Researcher: The target is a putative anti-sigma regulatory factor, a serine/threonine protein kinase.

Target sequence: MKKYILKNNLEDITPLIEEICLEVKKYIGNNELDLFASALYEVIMNAIEHGNLNVLYETKKEWLKKNIYNKKLKELLKTDKAKNTHVEIILKIENENITINVKDQGLGFKPKQEAKKINNDGFARESGRGMMMIKSYFDEVKFNKKGNSITLIKFIQKEQ

Starting binder: ITNEIDVYNQKLVAKKGNIATYNFLLKYKGFKFKVYLEAEKDDDGDWNPLDYEVYPLYPGYFMSEDEKEAMKELEEYEDEVSELLAKRIP

The predicted pose of the binder on its target:
């Protein structure tokens, strides 16, 4: 079991993911590492953006349409809120599964309200392909009741 | 362009009726990308592209100019790349 504390620094995400990949690569195989890493990147970005920085999916969609997303995100990352919050990541490797818990310090995702905004195909286009990848790659995806913690489970079989 | 693309992974992400969305991982000009392809299976059994989106493997606000150019090429040659990818759908 390993615990990681990630500040809201975008440049720290990839090195952390690479460190986690070194821990899991013998269990999930080299050909799946990039799928795992991409899905985990989406989860961590969601914890920063939608969690700690409280960026709503609709607001992100507007910023992307106006080509101001990078500017707005950079401004948010300089705030006291961004400097005083973090993302907690717990990696647990067991005989039959890898468990990753990602917890932010936000107010929480409100699944009923956001589900009404997500279309019948399961995702709004702005939010959906990343979340769709997360749900397709991991065998189980669970939110806590508050919506600020996501648990990802990947089934494995340890080689003997 | 297509002979310079190394498709090294693919995963079915969603399927509804005769429409499927795949995530493809590919290398192009030394950079890794993920491509979402939505495709529709026709009556002859061929998959025809409907939607095509290219992302770097790790989306962020820092790409080198060479990586940005490679991504623009994958976007400009959508018809060729999407057809290459659709042929990989079982």
């Amino acid at each position: 079991m390993k615990k990681y504390i990630l500040k809201n620094n975008l440049e720290d995400i990839t090195p952390l993911i690479e460190e986690i990949c070194l821990e899991v690569k013998k269990y999930i195989g080299n050909n799946e590492l990039d799928l795992f890493a991409s899905a985990l990147y989406e989860v961590i970005m969601n914890a920063i953006e939608h969690g700690n920085l409280n960026v709503l999916y609709e607001t992100k969609k507007e910023w992307l349409k106006k080509n101001i997303y990078n500017k707005k995100l950079k401004e948010l990352l300089k705030t006291d809120k961004a400097k005083n919050t973090h993302v907690e990541i717990i990696l647990k490797i067991e005989n039959e599964n890898i468990t990753i818990n990602v917890k932010d310090q936000g107010l929480g995702f409100k699944p009923k309200q956001e589900a009404k905004k997500i279309n019948n195909d399961g995702f709004a286009r702005e939010s959906g392909r990343g979340m769709m990848m997360i749900k397709s790659y991991f065998d189980e995806v669970k939110f806590n009741k508050k919506g600020n913690s996501i648990t990802l489970i990947k089934f494995i079989q340890k080689e003997q | 362009i297509t002979n310079e693309i190394d498709v090294y992974n693919q995963k079915l992400v969603a399927k509804k009726g005769n429409i499927a969305t795949y995530n493809f991982l590919l290398k192009y000009k030394g950079f890794k990308f993920k491509v979402y392809l939505e495709a529709e299976k026709d009556d002859d059994g061929d998959w025809n592209p409907l939607d095509y989106e290219v992302y770097p493997l790790y989306p962020g606000y820092f790409m080198s100019e060479d990586e940005k150019e490679a991504m623009k090429e994958l976007e400009e040659y959508e018809d060729e790349v999407s057809e290459l990818l659709a042929k990989r759908i079982p």

Modeller: All structures and binding outcomes here are computed predictions, not measurements.

Researcher: What does L57→A do? This binder loop leucine rests against target D34.

Modeller: Predicted affinity decreases sharply, and the binder has no reliable placement. Alanine may be too short to supply the packing that leucine provides.

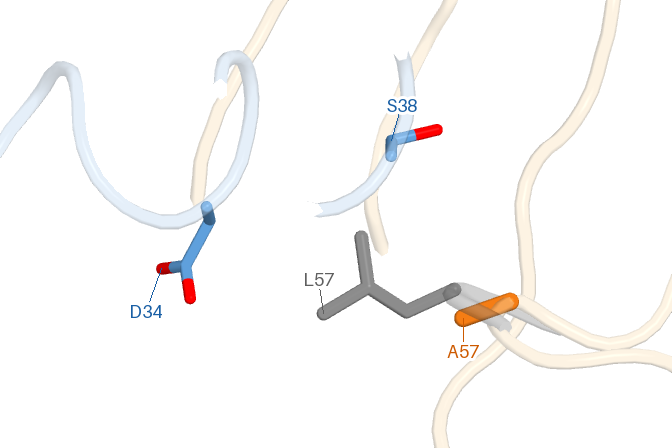
Binder L57→A beside target D34 and S38, with the old side chain gray, the new one orange and target residues blue. Throughout, dashed lines are the polar contacts of just the one model drawn; some don't hold up in repeat predictions, and the text doesn't count them.

Researcher: And K11→L? The lysine, on the binder's first strand, touches target S136.

Modeller: Predicted affinity increases, making this the running best. L11 keeps that contact and adds target L35 and Y137, while binder V13 gains a backbone hydrogen bond to target S136. This largely nonpolar patch probably suits leucine better than a charged side chain.

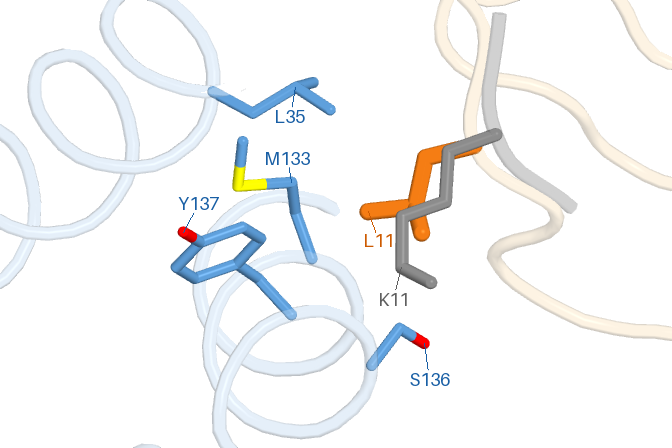
Binder K11→L with target L35, M133, S136 and Y137.

Researcher: Back at the leucine against target D34, what about L57→T?

Modeller: There is a large decrease in predicted affinity, with no dependable bound arrangement. Threonine is short and branches near the backbone, so it may lack the necessary reach.

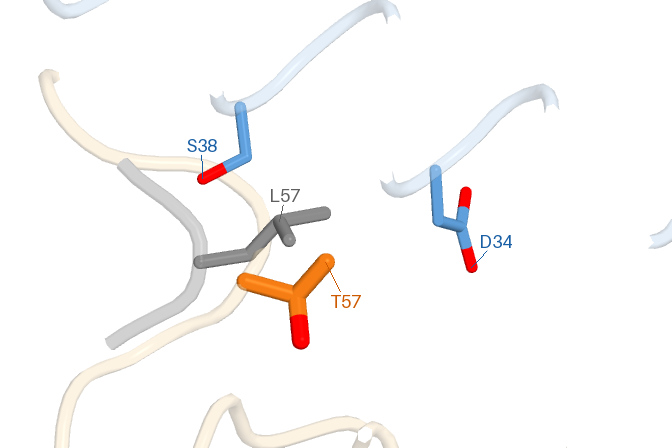
Binder L57→T beside target D34 and S38.

Researcher: What if that same contact is changed by L57→E?

Modeller: Predicted affinity decreases steeply, and the binder's position is again uncertain. Glutamate is longer, but its negative charge probably repels target D34. The leucine stays.

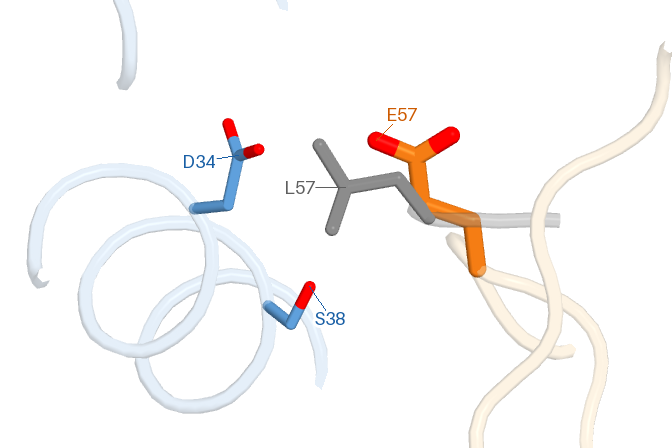
Binder L57→E beside target D34 and S38.

Researcher: Binder Y8, on the first strand, both packs against and hydrogen-bonds to target D34. How does Y8→M fare?

Modeller: It decreases predicted affinity. Methionine only grazes the aspartate, the binder shifts, and binder L25 loses its own contact with that residue. Tyrosine's ring and hydroxyl likely help hold the sheet in position.

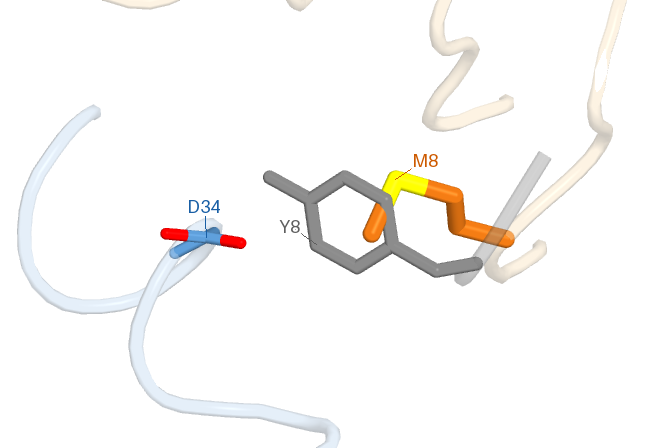
Binder Y8→M next to target D34.

Researcher: What about Y36→Q/D51→Y? On the third and fourth strands, the tyrosine lies against target R129 and the aspartate forms a salt bridge with it.

Modeller: Predicted affinity decreases for this mutant. Both new residues touch the arginine, but that bridge is gone, as are those from binder E38 to target R125 and binder E53 to target R129. Weaker charge pairing is a plausible cause, though the mutations' effects cannot be separated.

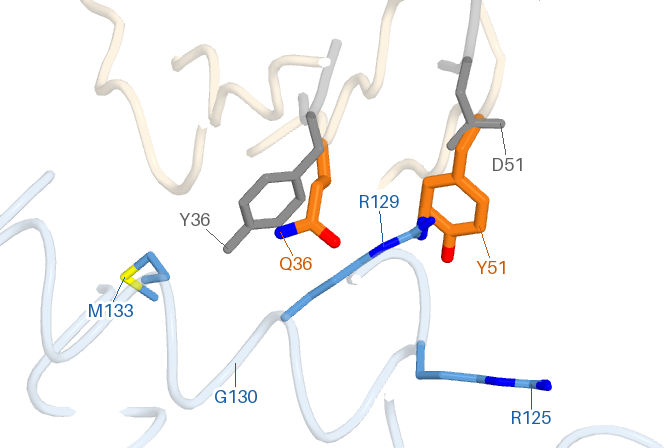
Binder Y36→Q/D51→Y with target R125, R129, G130 and M133.

Researcher: V13→S replaces a first-strand valine that touches target M132 and M133 and makes the backbone bond to target S136. What follows?

Modeller: Predicted affinity is about the same, so valine stays. Serine keeps the backbone bond and loses both methionines. Binder L11 and T21 pick up target M133 and M132 respectively, which may compensate.

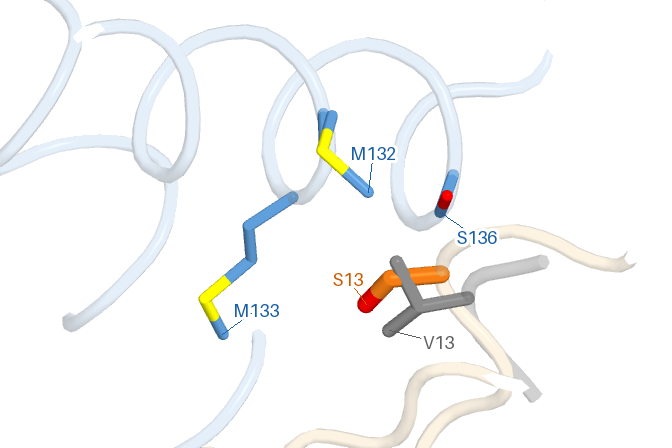
Binder V13→S with target M132, M133 and S136.

Researcher: And K34→L? This third-strand lysine hydrogen-bonds to target S38 and pairs with target E42.

Modeller: The result is a decrease in predicted affinity. Leucine reaches target M133 but makes neither polar interaction, and the salt bridges from binder E38 and D51 to target R129 also disappear. The added packing apparently cannot repay those losses.

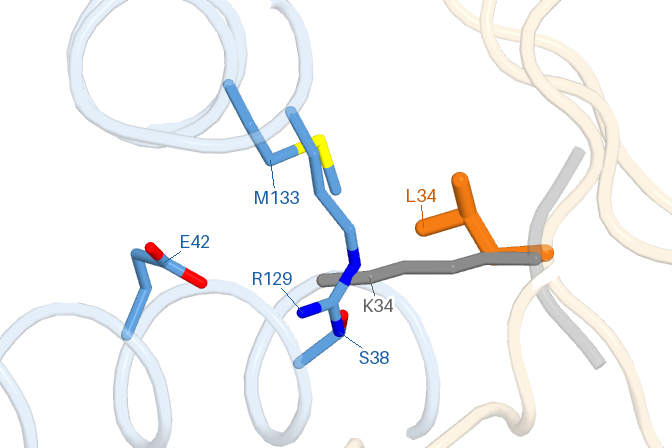
Binder K34→L with target S38, E42, R129 and M133.

Researcher: What does D51→S do, given the aspartate's salt bridge to target R129?

Modeller: It leaves predicted affinity essentially unchanged and is not carried forward. Serine hydrogen-bonds to the same arginine, suggesting that a small polar residue can stand in for the charge here.

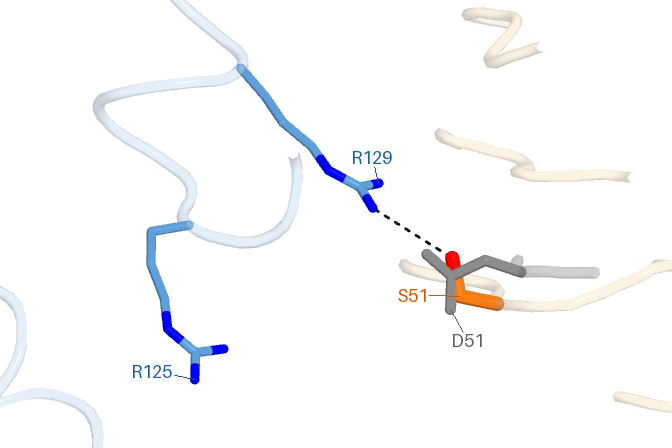
Binder D51→S near target R125 and R129.

Researcher: On the binder's second strand, N23 only brushes target L35 and M133. What about N23→L?

Modeller: Predicted affinity increases, and this mutant becomes the running best. Leucine settles against target M133, whose nonpolar side chain probably favors a hydrocarbon neighbor over an amide that is costly to remove from water.

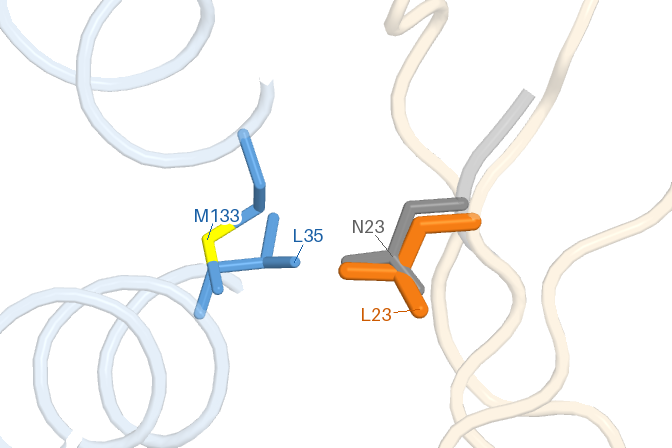
Binder N23→L with target L35 and M133.

Researcher: How about L11→V/Y58→Q? The leucine contacts target L35, S136 and Y137, and the loop tyrosine contacts target T14, A37 and Y41.

Modeller: Predicted affinity decreases greatly. Valine retains only target L35, glutamine makes no lasting contact, and the binder shifts. Both sites probably benefit from larger side chains, but neither mutation can be assigned the loss alone.

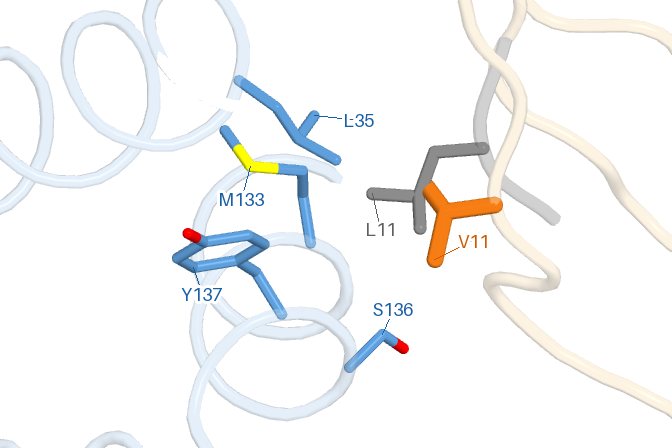
Binder L11→V with target L35, M133, S136 and Y137.

Researcher: And A20→V/T21→L, on the second strand? The alanine has no stable target contact, and the threonine just grazes target R129.

Modeller: Together they increase predicted affinity, giving a new running best. L21 packs against target F123 and R129, while V20 only skims the phenylalanine. Binder K16 and I19 also gain contact with target F123. Covering that aromatic loop residue likely helps, although neither mutation is tested alone.

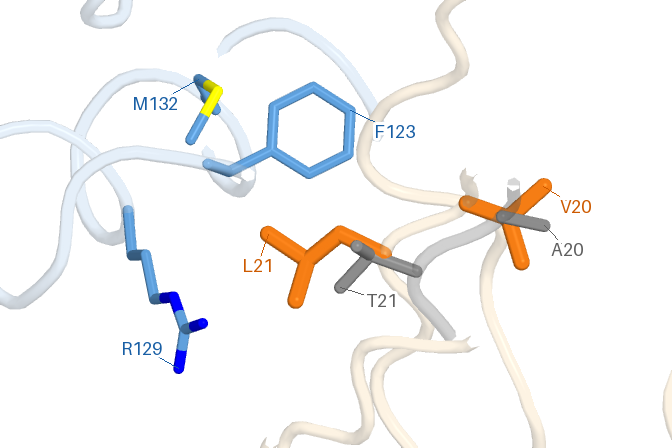
Binder A20→V/T21→L with target F123, R129 and M132.

Researcher: What happens with V20→W/E53→W? The valine skims target F123, and the fourth-strand glutamate bridges to target R125 and R129 while sitting near the like charge of target E126.

Modeller: Predicted affinity holds roughly level, so the running best stands. W20 still hardly meets target F123, while W53 lies against target A124 and R129. New packing and relief of repulsion may offset the lost salt bridges.

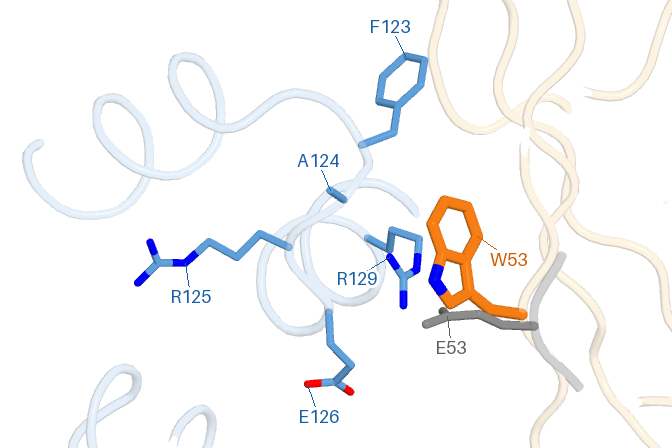
Binder E53→W with target F123, A124, R125, E126 and R129.

Researcher: What about L11→K/L21→I? At this point the first leucine touches target L35 and Y137, and the second touches target F123 and R129.

Modeller: This pair decreases predicted affinity. Lysine keeps both contacts and even hydrogen-bonds to the backbone of target S136, while isoleucine keeps only target F123. The cost of partly burying a charge would fit the earlier result at binder position 11, but isoleucine's different branching may also contribute.

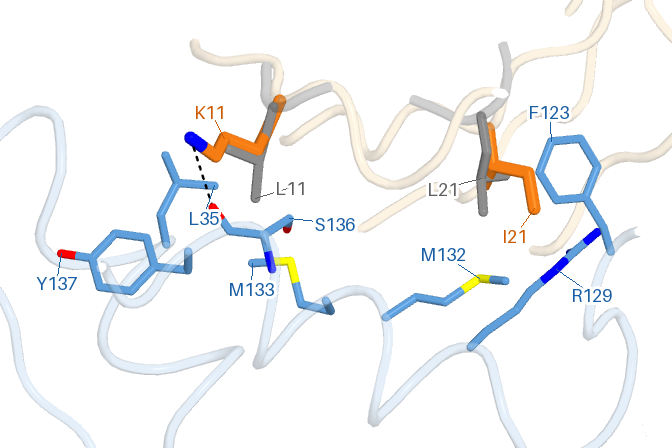
Binder L11→K/L21→I with target L35, F123, R129, M132, M133, S136 and Y137.

Researcher: How does L57→R fare, at the loop leucine resting on target D34?

Modeller: Predicted affinity barely changes, and leucine is retained. Arginine forms a salt bridge with the aspartate, while the hydrogen bonds from binder Y8 to target D34 and binder K34 to target S38 are lost. Taken with alanine, threonine and glutamate, this suggests the position needs reach without negative charge.

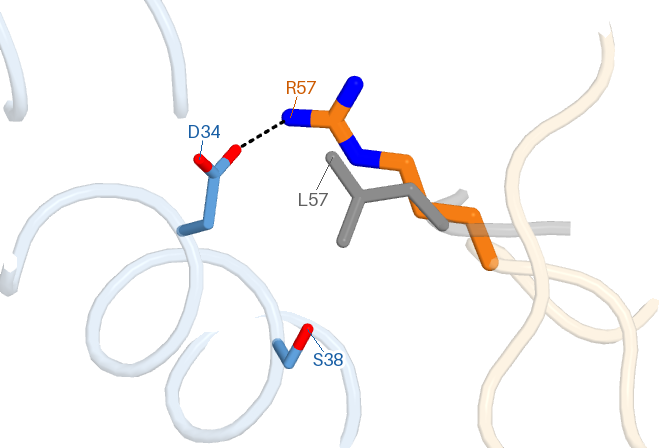
Binder L57→R beside target D34 and S38.

Researcher: Further along that loop, what about P59→N/Y61→F? The proline touches target Y41 and makes a backbone hydrogen bond to it, and the tyrosine touches target L10.

Modeller: Predicted affinity increases greatly, and this becomes the running best. N59 stays against target Y41 and hydrogen-bonds to target T14. F61 nestles among target L10, M45, Y69 and L73, and binder F62 also reaches target L10. Removing proline may let the loop adjust, while losing the hydroxyl may suit the ring to a nonpolar pocket. The gain belongs to the pair.

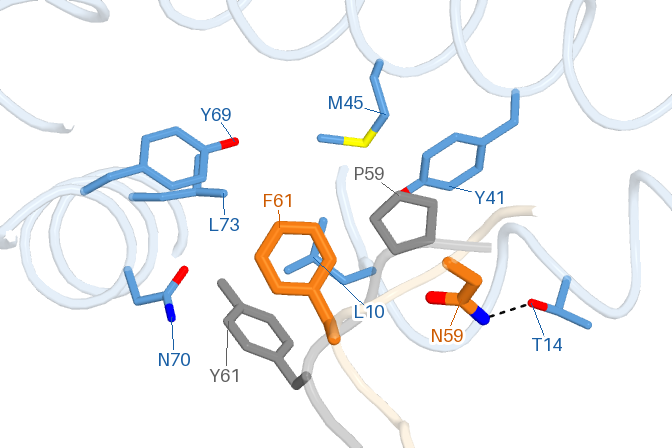
Binder P59→N/Y61→F with target L10, T14, Y41, M45, Y69, N70 and L73.

Researcher: And K34→I/N59→P? The lysine bonds to target S38 and E42, and the asparagine contacts target T14 and Y41.

Modeller: A large decrease in predicted affinity follows. Isoleucine scarcely reaches target S38 and cannot form the salt bridge. Proline regains its backbone bond to target Y41 but loses the bond to target T14, and binder F61 loses target M45. Lost polar bonds and a less well seated loop may both matter, in unknown proportions.

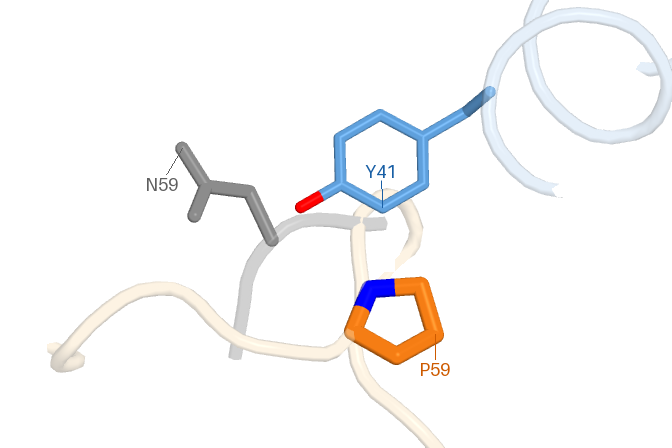
Binder N59→P near target Y41, with the old binder laid onto the new pose.

Researcher: Which design is best overall?

Modeller: The one carrying K11→L/A20→V/T21→L/N23→L/P59→N/Y61→F. Its predicted affinity is far higher than the starting binder's, and its interface is modelled with confidence.

Final binder: ITNEIDVYNQLLVAKKGNIVLYLFLLKYKGFKFKVYLEAEKDDDGDWNPLDYEVYPLYNGFFMSEDEKEAMKELEEYEDEVSELLAKRIP

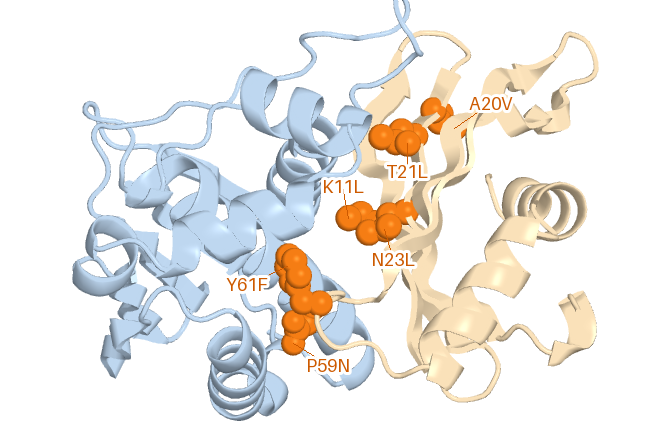
The whole final complex, with the target pale blue, the binder pale orange and side chains that differ from the start as orange spheres.

Researcher: So what does this target want from a binder?

Modeller: The predictions favor nonpolar packing along the binder's first two strands: leucine at 11 against target L35 and Y137, leucine at 23 against target M133, and leucine at 21, introduced with valine at 20, against target F123. In the binder's loop, they favor leucine or arginine at 57, keeping tyrosine at 58, and pairing asparagine at 59 with phenylalanine at 61, which reach target T14 and the pocket around target M45 respectively.

They also favor keeping specific polar partners: binder Y8 for target D34, binder K34 for target S38 and E42, and some acidic residues facing target R125 and R129. Binder positions 13, 20, 51 and 53 appear to allow some variation.

The binder changes predicted to weaken binding are short or acidic residues at 57, methionine at 8, lysine at 11 and a nonpolar replacement at 34. The combinations Y36→Q/D51→Y, L11→V/Y58→Q and K34→I/N59→P are disfavored too.